Reshaping a nanobody against the bacterial nucleoid-associated protein J5681_02690

The starting design is a 118-residue nanobody modelled against a largely helical, acidic face of J5681_02690, with its three binding loops (CDRs) and part of its framework touching the target. Every structure and every verdict on binding here comes from computation, with no experiment behind it.

Target sequence: MNIQGLMQQAQKMQKRMAALEAEFKNETFNTEAGGGAVKVTMTGDMKITNIEFSKDLLSDDPEMLTDLFIAAVNQSIETVRKEKENRLSKLVGNKINGFPGLF

Starting nanobody: EVQLVESGGGLVQPGGSLRLSCAASGYDFSDYSMGWYRQAPGKGREFVAAISRRGSTVYADSVKGRFTISRDNSKNTVYLQMNSLRAEDTAVYYCAAIDRSRGGYEYWGQGTQVTVSS

Predicted structure:
Amino acid sequence: MNIQGLMQQAQKMQKRMAALEAEFKNETFNTEAGGGAVKVTMTGDMKITNIEFSKDLLSDDPEMLTDLFIAAVNQSIETVRKEKENRLSKLVGNKINGFPGLF
Amino acid sequence: EVQLVESGGGLVQPGGSLRLSCAASGYDFSDYSMGWYRQAPGKGREFVAAISRRGSTVYADSVKGRFTISRDNSKNTVYLQMNSLRAEDTAVYYCAAIDRSRGGYEYWGQGTQVTVSS
């Protein structure tokens, strides 16, 4: 395999990764904590666009509400991070699987 | 690692009572907010009751006045006293813990079945 061929494959992969990230940025993800007591909607670039929560969590002591918000927001971040990682891994893995047994 | 084990489920007649227990094997039980959740067949999990690290409680409207959550930090255990049980309370009941020191990570038990039937 010559150096020019390797450079073209790298550039093509870089373009495909950039396209995936541009599309992913605008996708929305819904996550929850506390069995659905708090629900978060987040975009692929990790912006929160909505939070819903059960009014049953409203009380004179906000500690439980705060704990569930922290849980839901951080789980949203992890969900988006893992999904992006998974898509990138499949993109790279698909390229590698295209050359099984060449050696 | 934190493990949660529920017990106390079973078959009970409408109007009856059950007391669920959730034993936690963890490092510092006082750092956890604890909750009970349930899942009926074909449905998602739903919030039932929660107790904060300092003992404040919140309940779903559907169980207020019938269910009581409590905790005993010396035994690393949280309880759910369920009175005046109804058929719609039939579900798998899960205990969960929220570890604020780990960003609100949720630990879940395996669940215990509660069946309310005559």
């Amino acid at each position: 395999m010559n150096i020019q061929g390797l450079m073209q494959q790298a550039q093509k992969m870089q373009k495909r990764m950039a396209a995936l990230e541009a599309e992913f940025k605008n996708e929305t993800f819904n996550t929850e904590a506390g069995g659905g007591a708090v629900k978060v909607t987040m975009t692929g670039d990790m912006k929160i666009t909505n939070i819903e929560f059960s009014k049953d969590l409203l009380s004179d002591d906000p500690e439980m509400l705060t704990d569930l918000f922290i849980a839901a927001v951080n789980q949203s971040i992890e969900t988006v991070r893992k999904e992006k990682e998974n898509r990138l891994s499949k993109l790279v893995g698909n390229k590698i699987n295209g050359f099984p047994g060449l050696f | 690692e934190v493990q949660l084990v529920e017990s106390g489920g079973g078959l009970v007649q409408p109007g009856g009572s059950l007391r669920l227990s959730c034993a936690a094997s963890g490092y510092d039980f006082s750092d956890y907010s604890m909750g009970w959740y349930r899942q009926a067949p074909g449905k998602g999990r739903e919030f039932v009751a929660a107790i904060s690290r300092r003992g404040s409680t919140v309940y779903a409207d559907s169980v207020k006045g019938r269910f009581t959550i409590s905790r005993d930090n010396s035994k690393n255990t949280v309880y759910l006293q369920m009175n005046s049980l109804r058929a719609e309370d039939t579900a798998v009941y899960y205990c969960a813990a929220i570890d604020r020191s780990r960003g609100g990570y949720e630990y879940w038990g395996q669940g215990t079945q509660v069946t309310v039937s005559s």

Numbering runs sequentially along each chain, not by an antibody scheme. In CDR1 and CDR2, Ser33, Ser52, Arg53 and Ser56 meet the target's Asp61, Glu63 and Asp67. In CDR3, Ile98, Arg100 and Gly103 follow the target helix from Asp67 to Asn74, while the nanobody's Glu106 reaches target Ala33 and Gly34. Framework residues Tyr37 and Phe47 add packing. Each mutant is made from, and compared with, the incumbent, the best nanobody so far.

Problem: What does Ala50Met/Ser52Arg do in CDR2?

Solution: It underperforms badly in silico. In the incumbent, Ala50 rests against target Met64 and Ser52 hydrogen-bonds to target Glu63. The mutant cannot be placed reliably, perhaps because long side chains crowd a closely fitting patch.

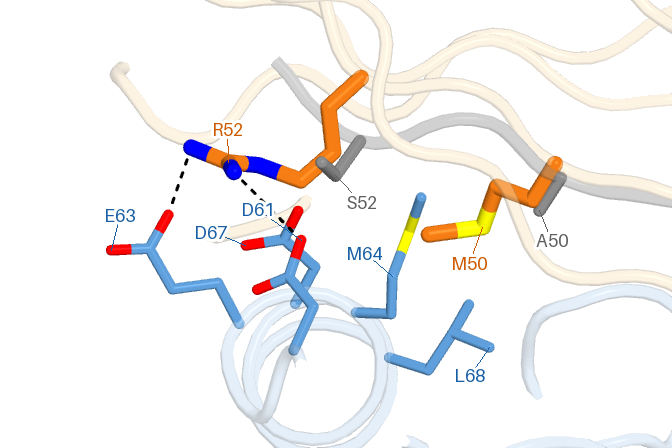
Ala50Met/Ser52Arg near target Glu63 and Met64, with old side chains gray, new ones orange and target residues blue. In every panel, a dashed line is a polar contact in that particular model; the description keeps to bonds found in a majority of the models.

Problem: How does Arg54Val/Ser56Leu fare in the same loop?

Solution: Predicted affinity is far lower. Arg54 only grazes target Glu63, but Ser56 hydrogen-bonds to target Asp61. No dependable binding mode emerges, and trading a positive charge and a hydroxyl for hydrocarbon plausibly suits this acidic edge poorly.

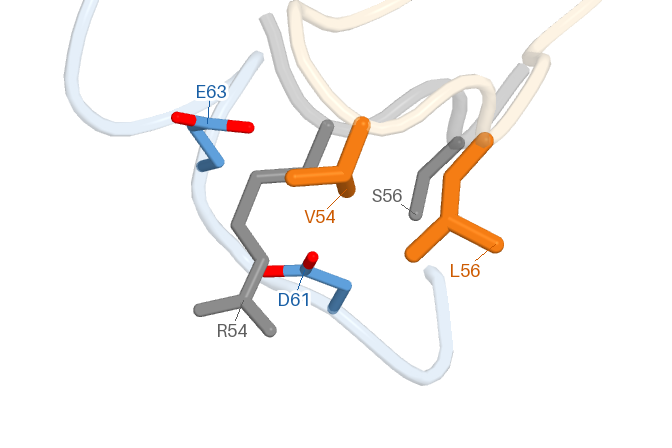
Arg54Val/Ser56Leu beside target Asp61 and Glu63.

Problem: What about the aromatic pair Ser52Phe/Arg54Tyr?

Solution: This mutant underperforms in silico. Phe52 lies against target Asp61, Glu63 and Met64 but lacks serine's hydrogen bond to Glu63, and Tyr54 stays peripheral. Framework Phe47 also leaves target Ala37. The added packing apparently does not repay the losses.

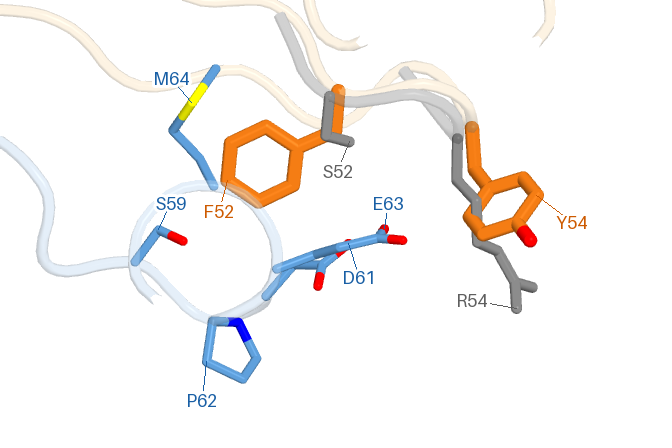
Ser52Phe/Arg54Tyr with target Asp61, Glu63 and Met64.

Problem: How does Arg53Lys/Gly103Ser compare?

Solution: Its predicted affinity is much lower. Arg53 forms salt bridges with target Glu63 and Asp67, and the Gly103 backbone hydrogen-bonds to target Asn74. The mutant has no trustworthy placement. Lysine may not span both acids as arginine's broad guanidinium does, though the pairing leaves the cause open.

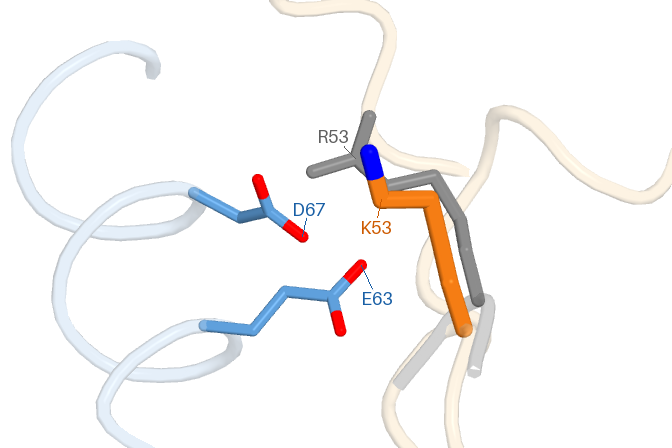
Arg53Lys opposite target Glu63 and Asp67.

Problem: What follows from Ser56Thr alone?

Solution: Predicted affinity is essentially unchanged, and the incumbent stays. Threonine keeps both the hydrogen bond and the packing with target Asp61, so its extra methyl group seems to add little.

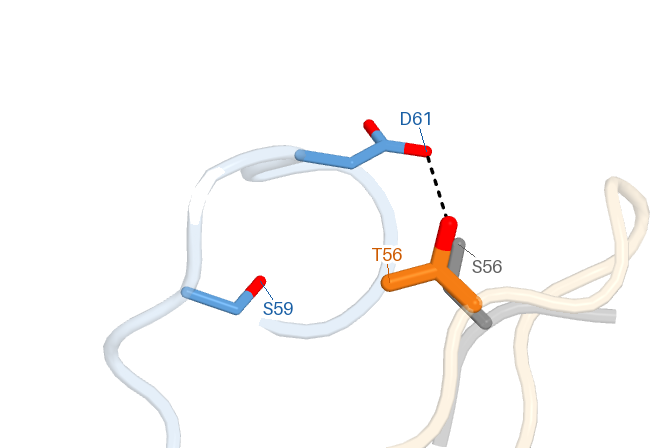
Ser56Thr near target Ser59 and Asp61.

Problem: What is the effect of Tyr59Lys/Ile98His?

Solution: It ties with the incumbent in silico and is not kept. Either residue at CDR2 position 59 merely brushes target Asp56. Ile98 contacts target Asp67 and Leu68, whereas histidine retains only Leu68, which may be enough.

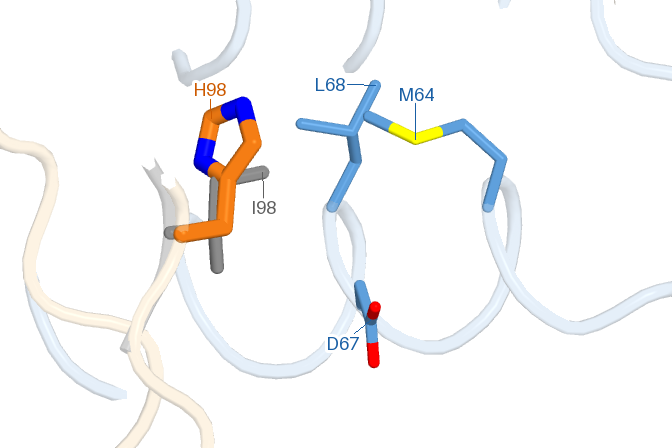
Ile98His among target Met64, Asp67 and Leu68.

Problem: Where does Arg53Asn/Ser56Lys stand?

Solution: Predicted affinity is lower. Asn53 gives up the salt bridges to target Glu63 and Asp67, and Lys56 touches target Asp61 without serine's hydrogen bond. Framework contacts also rearrange. A positive charge elsewhere in the loop seems a poor substitute for those specific bonds.

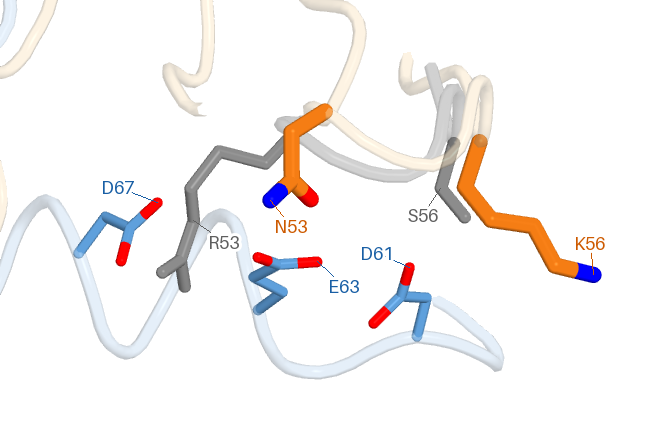
Arg53Asn/Ser56Lys facing target Asp61, Glu63 and Asp67.

Problem: What does Arg100Lys do in CDR3?

Solution: It performs about equally in silico, so arginine remains. Arg100 makes a salt bridge with target Asp67 and leans on target Ile70, while lysine scarcely reaches either. That salt bridge therefore appears to contribute little.

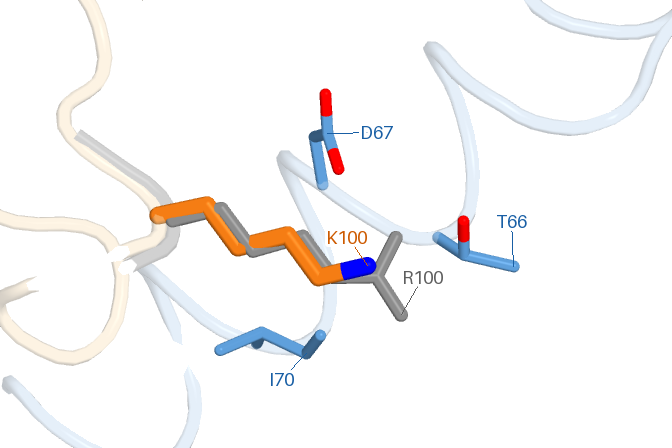
Arg100Lys beside target Asp67 and Ile70.

Problem: How does Ile51Lys/Tyr59Phe fare in CDR2?

Solution: It outperforms the incumbent in silico and takes its place. Local contacts do not explain why: position 51 loses a faint touch on target Met64, and position 59 still only skims target Asp56. Elsewhere, framework Ala60 gains target Asp56 and framework Trp108 gains target Gly34 and Gly35, while the nanobody's Ser33, Tyr37 and Phe47 shed some packing. Neither replacement can be credited alone.

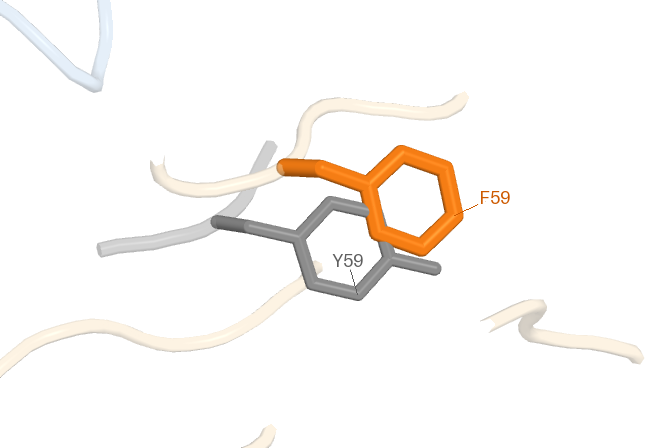
Tyr59Phe, with no target residue near enough to be drawn.

Problem: What happens with Glu106Thr in CDR3?

Solution: Predicted affinity falls sharply. Glu106 lies against target Ala33 and hydrogen-bonds to the backbone of target Gly34. The mutant finds no convincing pose, possibly because threonine is too short to make that bond.

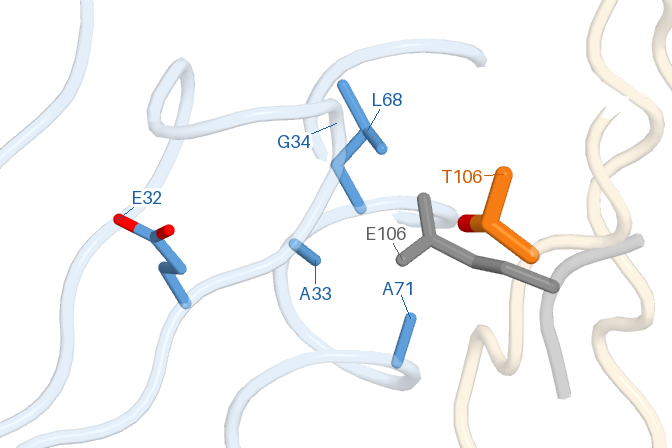
Glu106Thr laid onto the earlier design's pose, near target Ala33 and Gly34.

Problem: How does Ser52Asp/Ile98Gly compare?

Solution: It underperforms by a wide margin in silico. Ser52 sits against target Glu63, where aspartate would put like charges together, and glycine removes the side chain covering target Asp67 and Leu68. Either could be responsible, but the mutant's structure is too uncertain to tell.

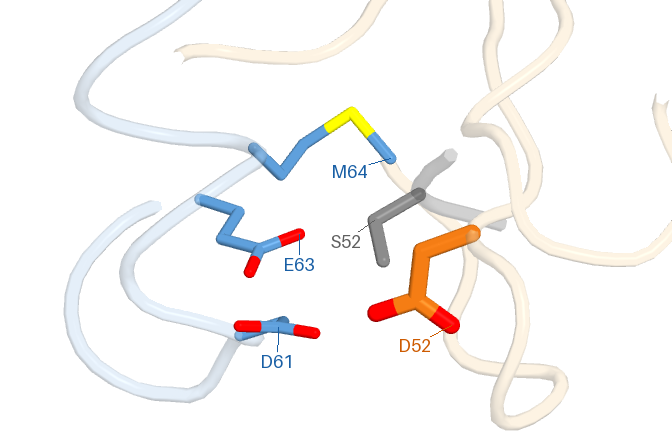
Ser52Asp near target Asp61, Glu63 and Met64.

Problem: What does a large side chain do, as in Glu106Trp?

Solution: Predicted affinity is far lower. No reliable complex emerges, and tryptophan has no carboxylate to accept a hydrogen bond from the target's Gly34 backbone. Bulk seems unable to stand in for that interaction.

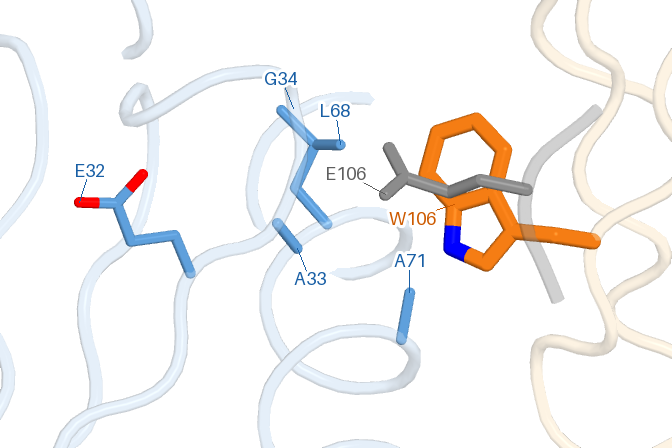
Glu106Trp with target Ala33, Gly34, Leu68 and Ala71.

Problem: What comes of Ser52Asn/Glu106Leu?

Solution: The mutant underperforms heavily in silico. The nanobody shifts, with Leu106 touching target Ala71 in place of Ala33 and Gly34. Asn52 leaves target Glu63, hydrogen-bonds to target Asp61 and meets target Met64. Nanobody Lys64 gains a salt bridge to target Asp56, yet the new contacts apparently cannot make up for the original seating.

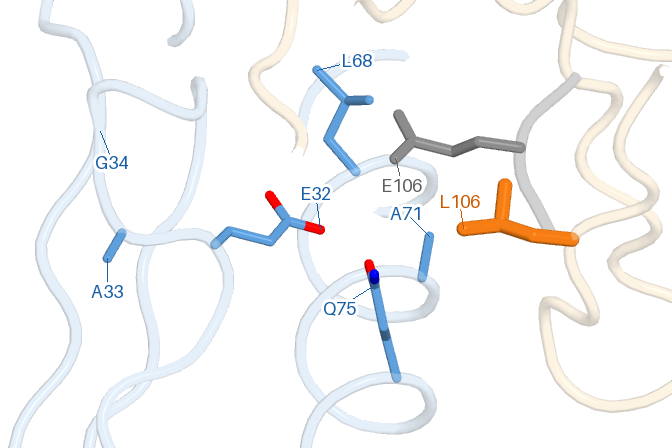
Glu106Leu near target Ala33, Gly34 and Ala71.

Problem: And Phe59His/Glu106Val?

Solution: Predicted affinity is much lower. The mutant cannot be positioned with confidence. Phe59 hardly meets target Asp56, so the likelier cause is valine's inability to hydrogen-bond to target Gly34, in line with the single replacements of Glu106.

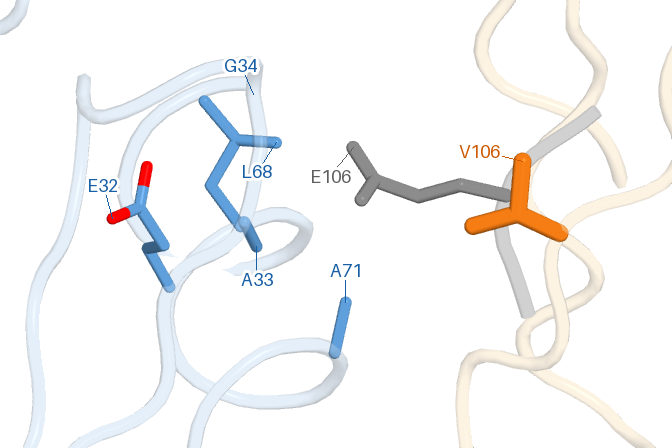
Glu106Val beside target Ala33 and Gly34.

Problem: How does Phe59Tyr/Gly103Ser perform?

Solution: It is level with the incumbent in silico and is not carried forward. Tyr59 remains marginal, while Ser103 keeps the backbone hydrogen bond to target Asn74 and adds packing there. This tolerance hints that Arg53Lys drove the earlier Arg53Lys/Gly103Ser result, although the backgrounds differ.

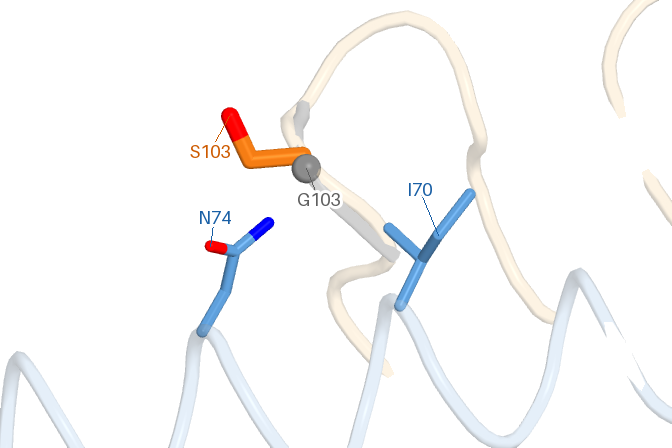
Gly103Ser with target Ile70 and Asn74.

Problem: What is the effect of Arg100Met?

Solution: Predicted affinity is higher, and this mutant becomes the incumbent. Methionine exchanges the salt bridge with target Asp67 for packing against target Asp67 and Ile70. The nanobody's Ser33 and Val58 also gain contact with target Met64, though its Ile98 leaves target Asp67. A flexible nonpolar chain probably suits the helix surface here better than arginine or lysine.

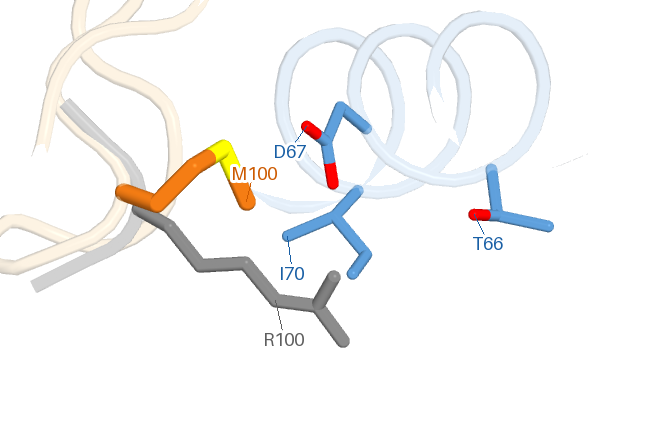
Arg100Met beside target Thr66, Asp67 and Ile70.

Problem: What does Gly103Lys/Tyr105Lys do in CDR3?

Solution: It outperforms the incumbent in silico, and both replacements are kept. Direct contacts offer no explanation: Lys103 preserves the backbone bond to target Asn74, and position 105 has no stable partner before or after. The nanobody's Ser33, Arg53 and Ile98 gain packing on target Asp67, Glu63 and Ala71, respectively. Added positive charge may complement the acidic face, but neither lysine is tested alone.

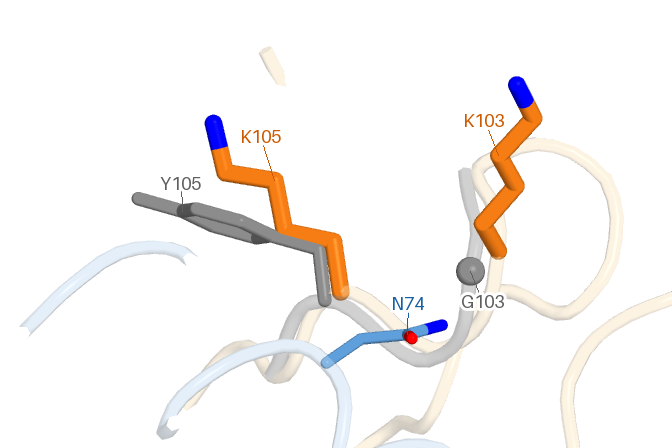
Gly103Lys/Tyr105Lys with target Asn74.

Problem: Where does Arg53Tyr/Gly104Ser stand?

Solution: It underperforms in silico. Tyr53 rests on target Asp67 but forfeits arginine's salt bridges, and the nanobody's Arg54 switches its own salt bridge from target Glu63 to Asp67. Ser104 newly touches target Asn74. The lost bridges are a plausible cause, though serine may contribute.

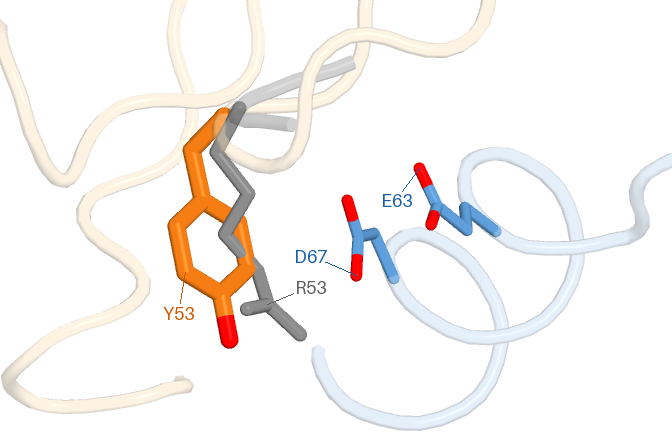
Arg53Tyr opposite target Glu63 and Asp67.

Problem: How does Gly104Asn fare by itself?

Solution: Predicted affinity drops steeply. Gly104 lightly brushes target Ile70 and Ala71, whereas asparagine presses on target Asn74. Across the interface, nanobody Arg53 loses its salt bridge to target Glu63, although nanobody Ser56 gains hydrogen bonds. A side chain at 104 may lever the binder out of position, which would also fit the serine result.

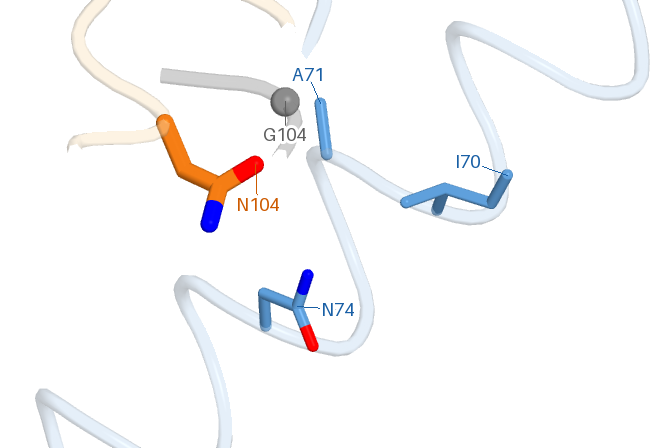
Gly104Asn near target Ile70, Ala71 and Asn74.

The best design overall carries Ile51Lys/Tyr59Phe/Arg100Met/Gly103Lys/Tyr105Lys. Its predicted affinity is far higher than that of the starting nanobody, and its interface is modelled with confidence.

Final nanobody: EVQLVESGGGLVQPGGSLRLSCAASGYDFSDYSMGWYRQAPGKGREFVAAKSRRGSTVFADSVKGRFTISRDNSKNTVYLQMNSLRAEDTAVYYCAAIDMSRKGKEYWGQGTQVTVSS

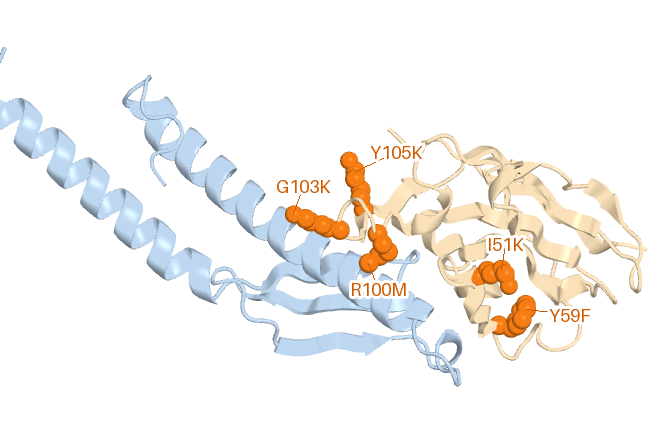
The whole final complex, with the target pale blue, the nanobody pale orange and side chains that differ from the start as orange spheres.

What does this target want from a binder? The predictions favor glutamate at nanobody position 106, bonded to the target's Gly34 backbone; every mutant replacing it does far worse. Against the target's acidic Asp61, Glu63 and Asp67, they favor arginine at 53, serine at 52 and serine or threonine at 56, though most of that evidence comes from paired replacements.

Along the target helix, the predictions favor methionine at 100 against target Ile70, a side chain at 98 that covers target Leu68, and glycine at 104. Position 103 bonds through its backbone and accepts glycine, serine or lysine. The nanobody's Ser33, Val58 and framework aromatics supply further contacts but are not varied, and lysines at 51 and 105 accompany predicted gains without steady contacts of their own.

The predictions argue most directly against replacing Glu106 or putting asparagine at 104. More tentatively, they argue against bulk at 50 and 52, negative charge at 52, and giving up the arginine at 53 or the hydroxyl at 56.